The surface that this minibinder covered on its target, a THUMP domain-containing protein from Methanobacterium, consisted of one face of a helix and the exposed edge of a neighbouring β-strand. All structures and binding effects described here came from computation, and none was measured in the laboratory.

Target sequence: MCTNEKFDILVMLKNHDPDELEDILSKIKDMNTSANKESQYFYIKECEVLKTLLIESNLDSKCTAHKLREDHGETVSYAVHMDGAVKTSLRCILQKVVELLDSKIKEGDSFKVVSNLRSMNLKSSEELNAAVSKEIENKLNLRCDEENPYWIVQLEVLGENTGITIFKHKNLLEMIQTH

Starting binder, 76 residues: EEEKIEIKFSASFEKALSFVLKIWRLLWRLRRLLNDDDDDDERRRRRPHFVIIIHFDDDDDGDVVTAVVIFFFFRR

Here is the predicted structure of the unmutated complex.
């Protein structure tokens, strides 16, 4: 069983204080007032990694993550949508990455795996990246390209949960510009 | 071994926010008291924490939310 906590958005706070939570909740209200009055929900969960919130919502996670980042980094230091979430184990990560990537790829696409170990549940980013890259090559016959990949497969290891987001390399350049 | 407390209410967003922030501040202080000597990884899993569930009601006023706050407590 590879499902643990479900979440669509990873948020990291600068200080993890009440004012930062207030800012997030205020932004959530603003997003609701722009809706067409469909029922909306937000599940906001703490996790064992300090300063980290896991959010599940029925709103678009890319737009929601973008809105959460708009405060010039005063309260939110990091906000990223997740394509999937699994329990932290190599087997579950491999299985989910292949599933998610297979739904996106076209013939000839290249990739690169990056990972952020936010906790000590896995010891080596390099070993994780290598294992995931090998599985992608074996199962999907894609080429790993360390310099100019088309797809970035990003893993966020958050204690017992690992988030997975897959995006185009050009989108990474846009994220770097916003810091 | 974890205990949980569930609080459910329907209120204006401002009232729900105020309540959630009061609870969060209490947990913030409690966590600081419990974690001042962070000498055991096992204790990190037992910190008080919350799940906040906010449903915006699907009706014409749009100002009312159903909020559920679930707190998990360290029992030892």
């Amino acid at each position: 069983m590879c499902t643990n906590e479900k979440f669509d958005i990873l948020v990291m706070l600068k200080n993890h204080d009440p004012d930062e939570l207030e800012d997030i909740l205020s932004k959530i209200k603003d997003m609701n007032t722009s809706a067409n009055k469909e029922s909306q929900y937000f599940y906001i969960k703490e996790c064992e990694v300090l300063k980290t919130l896991l959010i599940e919502s029925n709103l678009d996670s890319k737009c929601t993550a973008h809105k959460l980042r708009e405060d010039h980094g005063e309260t939110v230091s990091y906000a990223v949508h997740m394509d999937g979430a699994v329990k932290t184990s190599l087997r579950c990560i491999l299985q989910k990455v292949v599933e998610l990537l297979d739904s996106k790829i076209k013939e000839g696409d290249s990739f690169k795996v990056v990972s952020n170990l936010r906790s000590m549940n896995l010891k080596s980013s390099e070993e994780l990246n290598a294992a995931v890259s090998k599985e992608i090559e074996n199962k999907l016959n894609l080429r790993c390209d360390e310099e100019n990949p088309y797809w970035i497969v990003q893993l966020e290891v958050l204690g017992e949960n690992t988030g997975i987001t897959i995006f185009k390399h050009k989108n990474l350049l846009e994220m770097i510009q916003t810091h | 071994e974890e205990e949980k407390i569930e609080i459910k209410f329907s209120a204006s967003f401002e009232k729900a926010l105020s309540f959630v922030l009061k609870i969060w501040r209490l947990l913030w202080r409690l966590r600081r008291l419990l974690n001042d000597d962070d000498d055991d990884d096992e204790r990190r899993r037992r910190r008080p924490h919350f799940v906040i569930i906010i449903h915006f009601d699907d009706d014409d006023d749009g100002d009312v939310v159903t909020a559920v706050v679930i707190f998990f407590f360290f029992r030892r």

In the starting model, the binder's first helix laid Phe13, Leu17, Leu21 and Trp24 along a target patch that included Pro18, Leu21, Leu25 and Lys29. The binder's second strand paired with the target's edge strand, its residues 50, 52, 54 and 56 making backbone hydrogen bonds to target Glu46, Ile44, Phe42 and Gln40, respectively. Each mutant was made from, and compared with, the best design so far, called the template.

In the prediction, p.Val20Tyr + p.Arg47Met seemed to diminish affinity. Binder Val20 had only grazed target Leu21 and Leu25, and binder Arg47, in a loop, had grazed target Leu50. The mutant could not be placed on the target with confidence, so its contacts offered no explanation, although a bulky tyrosine may have crowded the helices.

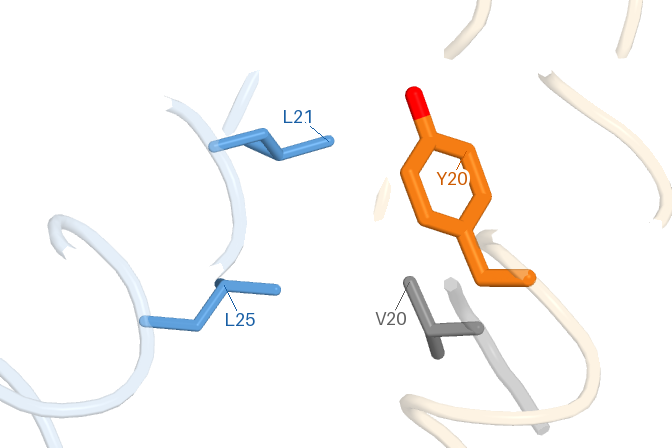
Close-up of p.Val20Tyr by target Leu21 and Leu25, with the old side chain gray, the new one orange and target residues blue. Throughout, dashed lines are the polar contacts of just the one model drawn; some don't hold up in repeat predictions, and the text doesn't count them.

Adding p.Val51Arg + p.Asp58Ile to the binder was predicted to make binding much tighter, and this mutant became the template. Binder Val51 had rested on target Lys45, whereas arginine formed a salt bridge with target Glu5 and a hydrogen bond to the Glu46 backbone. Binder Asp58 had barely reached the target, but Ile58 paired with the Gln40 backbone. The pairing had slid by two residues, so binder positions 52, 54 and 56 now faced target Glu46, Ile44 and Phe42. Isoleucine favors strands more than aspartate does, and arginine suited its acidic neighbours, so either could have encouraged the new register.

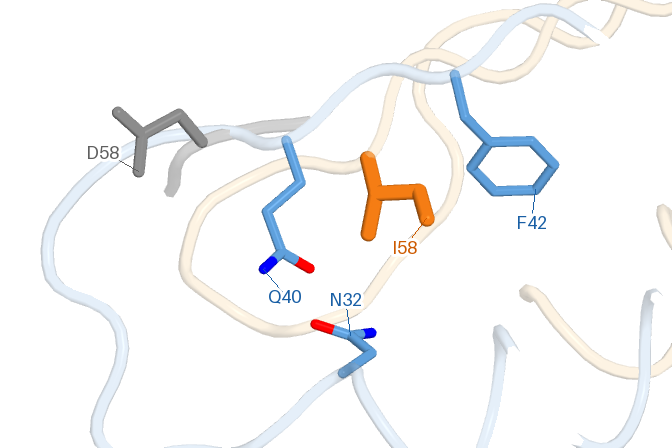
Close-up of p.Asp58Ile by target Asn32, Gln40 and Phe42, with the old binder laid onto the new pose.

With p.Leu21Phe + p.Phe56Tyr, binding was expected to fall far below that of the template. Binder Leu21 had nestled against target Leu21, Glu22 and Leu25, while binder Phe56 had paired with and leaned on target Phe42. No reliable pose emerged. Both mutations added bulk, and one added a polar hydroxyl, which a snug, nonpolar interface might not accommodate.

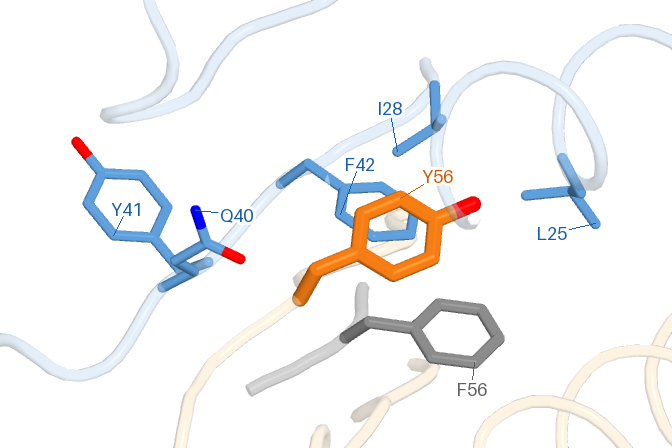
Close-up of p.Phe56Tyr by target Leu25, Ile28, Gln40, Tyr41 and Phe42, with the mutant laid onto the earlier design's pose.

Edited by p.Phe56Leu + p.Asp57Asn, the binder was predicted to hold the target more strongly, and both mutations were carried forward. Binder Leu56 kept the backbone bond to target Phe42 but lost the side-chain packing, and Asn57, like the aspartate, only skimmed the target strand. Meanwhile binder Phe13 left target Phe42 for Ile28 and Asn32, and binder Ile58 settled against target Gln40. The smaller leucine perhaps let its neighbours fit better, though the charge removed at 57 could also have mattered.

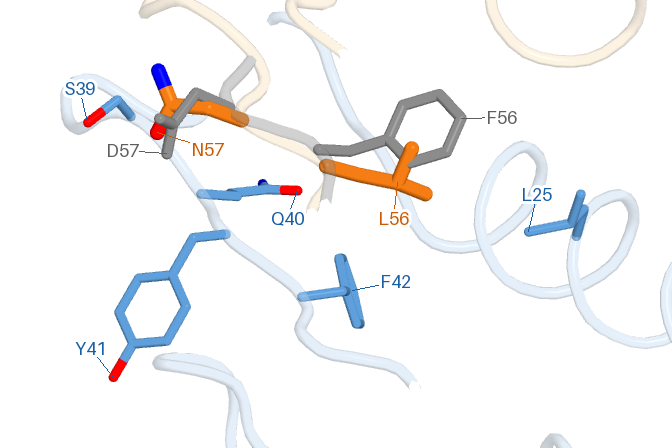
Close-up of p.Phe56Leu + p.Asp57Asn by target Leu25, Ser39, Gln40, Tyr41 and Phe42.

Following p.Ile54Leu + p.Ile58Ser, the modelled complex showed impaired binding. Both binder strand positions kept their backbone pairing, but Leu54 packed against target Ile44 instead of Leu21. Ser58 gave up the isoleucine's packing on target Gln40 and Phe42 for hydrogen bonds to Asn32 and the Gln40 backbone. Polar bonds, which compete with water, may have been a poor exchange for nonpolar contact.

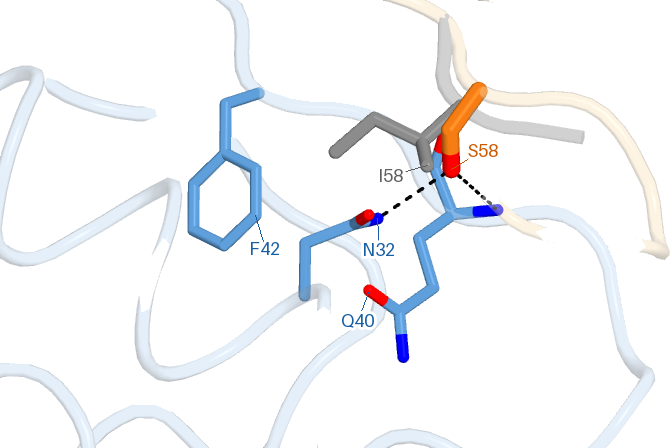
Close-up of p.Ile58Ser by target Asn32, Gln40 and Phe42.

Predicted affinity after p.Leu17Met + p.Arg51Met was reduced. On the binder helix, Met17 still touched target Leu25 but no longer Lys29. On the strand, Met51 lay against target Glu46 and Cys47, without the arginine's salt bridge to Glu5 or its hydrogen bond to the Glu46 backbone. This suggested that the acidic corner preferred a positive charge, although the helix mutation could have shared the blame.

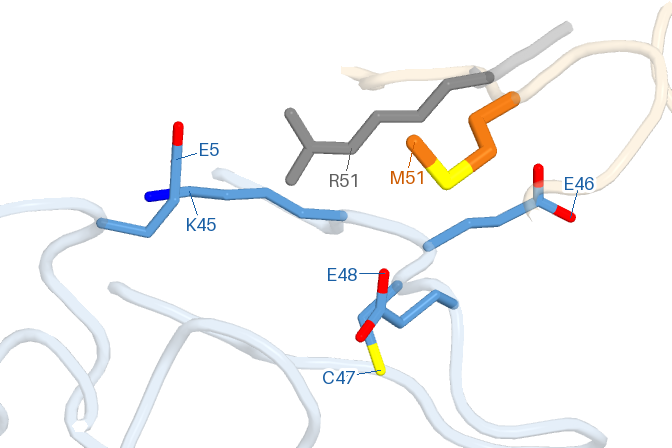
Close-up of p.Arg51Met by target Glu5, Lys45, Glu46, Cys47 and Glu48.

The pair p.Trp24Tyr + p.Asp61Gly seemed to enhance predicted affinity, and this mutant became the template. Binder Tyr24 kept the tryptophan's packing on target Pro18 and Leu21, while losing its hydrogen bond to the Pro18 backbone and its contact with Glu46. Binder Arg25 gained packing on Pro18. In a binder loop, Asp61 had made no lasting contact, and Gly61 just brushed target Asn32. The contacts did not clearly explain the gain; a smaller ring or a more flexible loop might have helped.

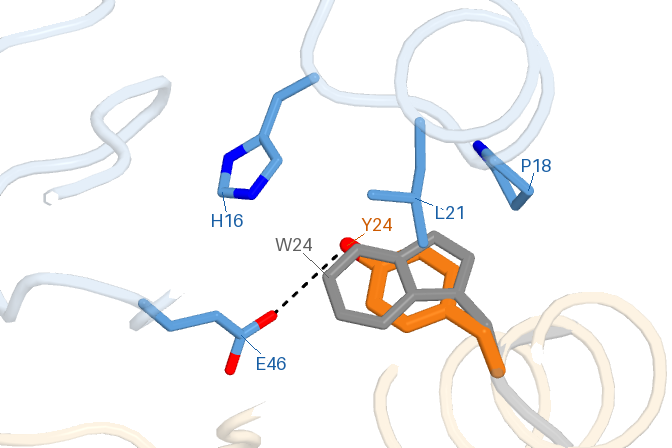
Close-up of p.Trp24Tyr by target His16, Pro18, Leu21 and Glu46.

Introducing p.Arg31Asn + p.Ile52Val was expected to make little difference to binding, so the template stayed. Asn31 on the binder helix lost the arginine's salt bridge to target Glu46, which therefore appeared dispensable. Binder Val52, β-branched like isoleucine, reproduced the backbone bonds and packing at Glu46, and binder Tyr24 picked up a contact there too.

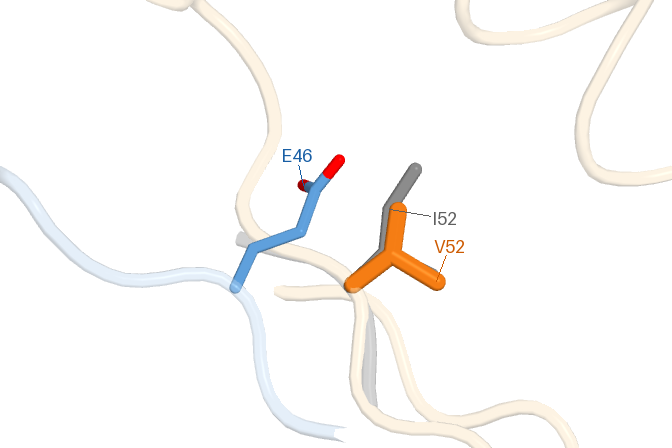
Close-up of p.Ile52Val by target Glu46.

For p.Tyr24Arg + p.His55Ser, binding was expected to decrease sharply relative to the template. Binder Arg24 still touched target Leu21 and gained a salt bridge to Glu46, but it left Pro18, and binder Arg51 lost its bond to the Glu46 backbone. Binder Ser55 lay against target Tyr43, as the larger histidine had. Rings pack well on proline, and the new charge pair apparently could not offset what the two mutations removed.

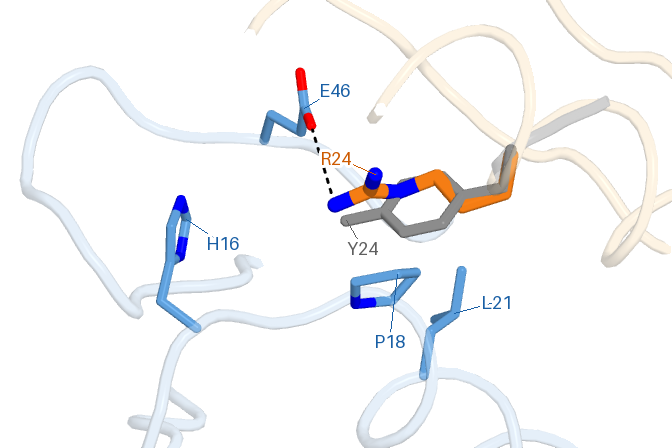
Close-up of p.Tyr24Arg by target His16, Pro18, Leu21 and Glu46.

Carrying p.Ile52Tyr + p.Asp59Thr, the binder was predicted to bind less strongly. Binder Tyr52 kept its hold on target Glu46, reached His16 and Leu53, and hydrogen-bonded to the histidine. However, binder Trp28 lost its packing on His16, binder Arg51 lost its bonds to Glu5 and Glu46, and Thr59 lacked the aspartate's hydrogen bond to target Ser39. The large ring may have won its contacts at its neighbours' expense.

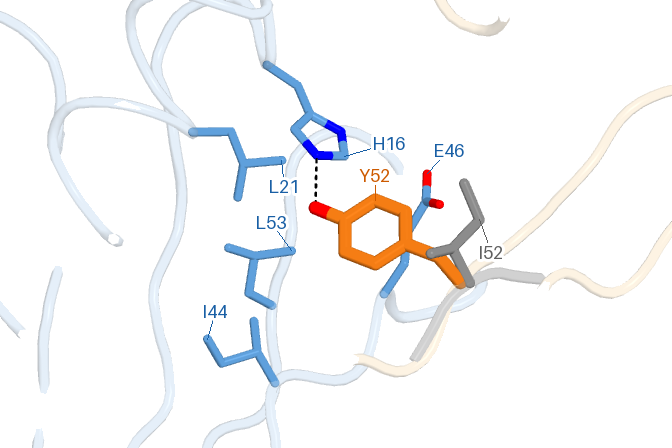
Close-up of p.Ile52Tyr by target His16, Leu21, Ile44, Glu46 and Leu53.

Following p.Lys15Glu + p.Arg47Gly, the modelled complex showed essentially unchanged binding, and neither mutation was kept. Binder helix position 15 made no steady target contact with either charge, and Gly47 gave up only the arginine's glancing touch on target Glu48. Both positions seemed peripheral.

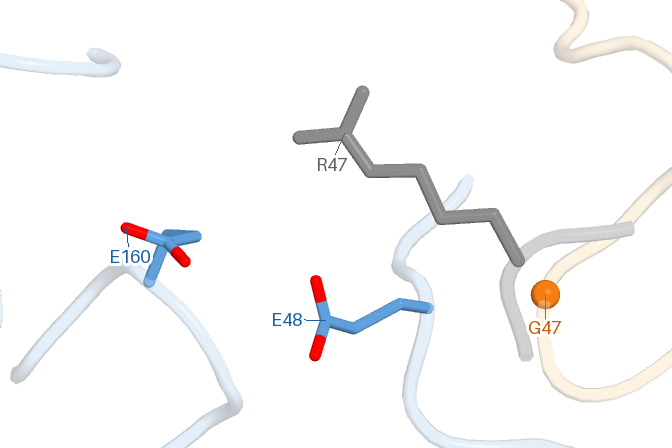
Close-up of p.Arg47Gly by target Glu48 and Glu160.

Computed affinity after p.Leu17Ile + p.Asp36Lys was about the same, leaving the template in place. Binder Ile17 packed on target Leu25 and Lys29 just as leucine had, consistent with their equal size and nonpolar character. Position 36, farther along the binder helix, stayed out of the interface.

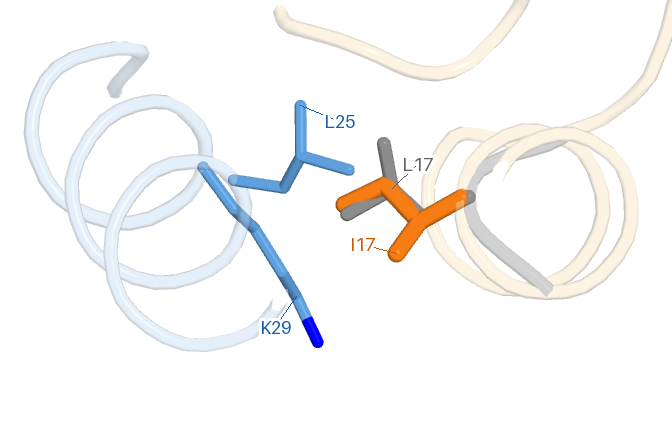
Close-up of p.Leu17Ile by target Leu25 and Lys29.

In the model, p.Leu56Ala + p.Asn57Gly seemed to diminish affinity greatly. Binder Ala56 remained paired with target Phe42 and even packed against it, while Gly57, like asparagine, hardly touched the target. But binder Phe13 lost target Ile28 and Asn32. Alanine may have been too small to support the surrounding packing, and glycine tends to destabilize strands.

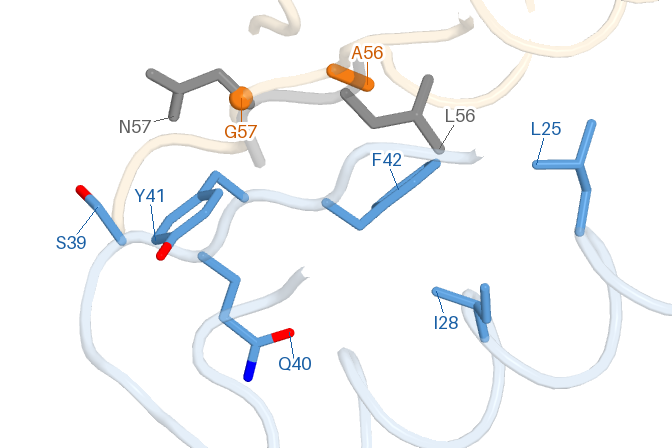
Close-up of p.Leu56Ala + p.Asn57Gly by target Leu25, Ile28, Ser39, Gln40, Tyr41 and Phe42.

Adding p.Glu14Arg + p.Ile54Phe was predicted to make binding much weaker. Binder Glu14 had packed against target Lys29 and formed a salt bridge with it; arginine, sharing the lysine's charge, made no lasting contact. Binder Phe54 kept the backbone pairing and the contact with target Leu21, and added packing on Ile44. The charge reversal was the more visible loss, but the ring might also have been too bulky.

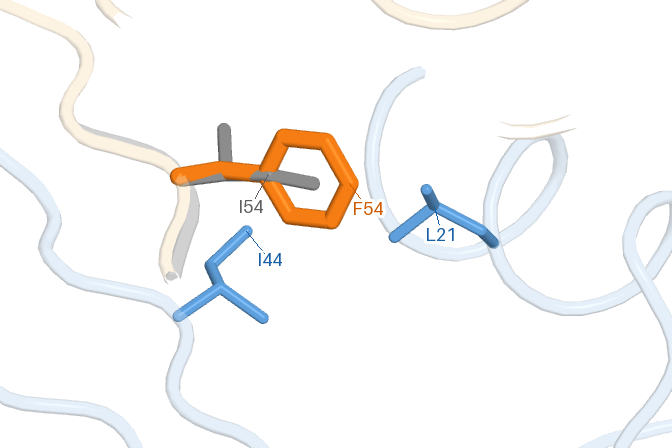
Close-up of p.Ile54Phe by target Leu21 and Ile44.

With p.Arg25Met + p.Leu56Gly, binding was expected to drop steeply from the template's level. Binder Arg25 had rested on target Pro18 and bridged to Asp19 and Glu22, salt bridges that neutral methionine cannot make. Glycine removed the side chain from the binder strand opposite target Phe42. The model gave no trustworthy pose, so both explanations remained conjecture.

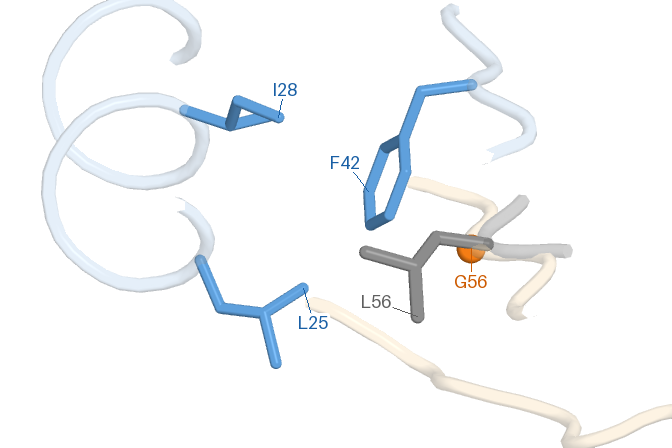
Close-up of p.Leu56Gly by target Leu25, Ile28 and Phe42.

Edited by p.Tyr24Val + p.Leu56Thr, the binder was predicted to bind far less strongly. Binder Val24 retained target Leu21 but no longer reached Pro18. The strand slid back to its starting register, with binder Phe50 pairing with target Glu46, and Thr56 leaving target Phe42 to pair with Gln40 and hydrogen-bond to Asn32. Binder Arg51 lost its bond to the Glu46 backbone. A small, polar residue at 56 perhaps could not hold the later register.

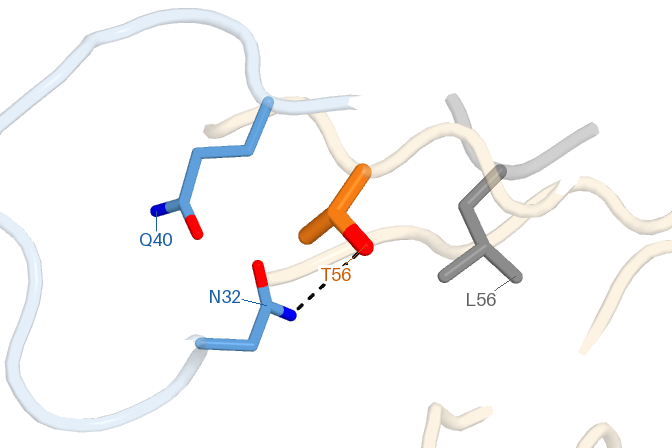
Close-up of p.Leu56Thr by target Asn32 and Gln40, with the old binder laid onto the new pose.

Following p.Phe13Val + p.Leu17Arg, the modelled complex showed weaker binding. Binder Val13 touched only Lys29, where phenylalanine had also covered target Ile28 and Asn32. Binder Arg17 kept target Leu25 and traded Lys29 for a salt bridge to Glu22, while binder Ile58 lost its packing on target Gln40 and Phe42. The salt bridge apparently did not repay the lost packing.

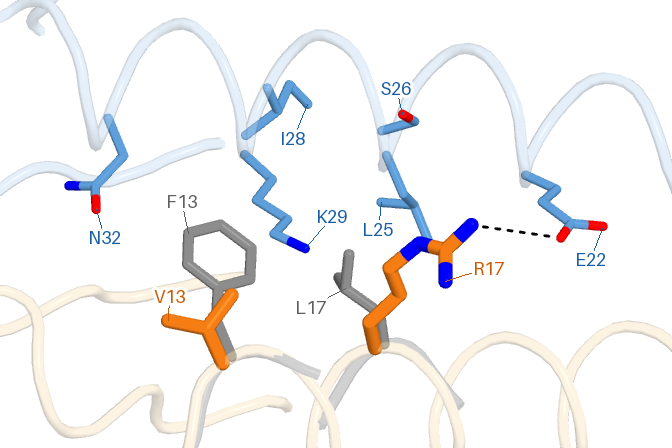
Close-up of p.Phe13Val + p.Leu17Arg by target Glu22, Leu25, Ser26, Ile28, Lys29 and Asn32.

The best design overall carried p.Trp24Tyr + p.Val51Arg + p.Phe56Leu + p.Asp57Asn + p.Asp58Ile + p.Asp61Gly. It was predicted to bind far better than the starting binder, through a confidently modelled interface.

Final sequence: EEEKIEIKFSASFEKALSFVLKIYRLLWRLRRLLNDDDDDDERRRRRPHFRIIIHLNIDDGGDVVTAVVIFFFFRR

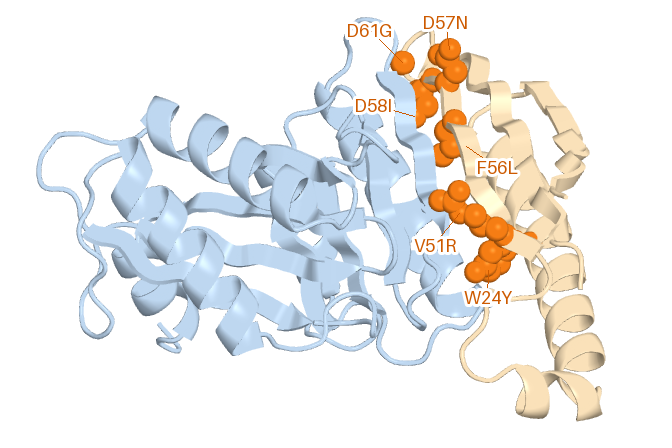
The whole final complex, with the target pale blue, the binder pale orange and the side chains that differ from the start as orange spheres.

Because mutations always came in pairs, preferences at single positions remained inferences. The predictions favored a binder strand paired through positions 52, 54, 56 and 58 with target Glu46, Ile44, Phe42 and Gln40. These positions suited medium-sized aliphatic side chains: isoleucine or valine at 52, isoleucine at 54 and 58, and leucine at 56. On the binder helix, the predictions favored phenylalanine at 13 over target Ile28 and Asn32, leucine or isoleucine at 17 and leucine at 21 against target Leu25, and tyrosine at 24 against target Pro18. Complementary charges bordered this core, with binder Glu14 facing target Lys29, binder Arg25 facing target Asp19 and Glu22, and binder Arg51 facing target Glu5. Binder positions 15, 31 and 36 appeared tolerant. The models argued against new aromatic rings at binder positions 20, 21, 52 and 54, tiny or polar residues at 56 and 58, removing or reversing the bordering charges, and giving up nonpolar packing for an extra salt bridge or hydrogen bond.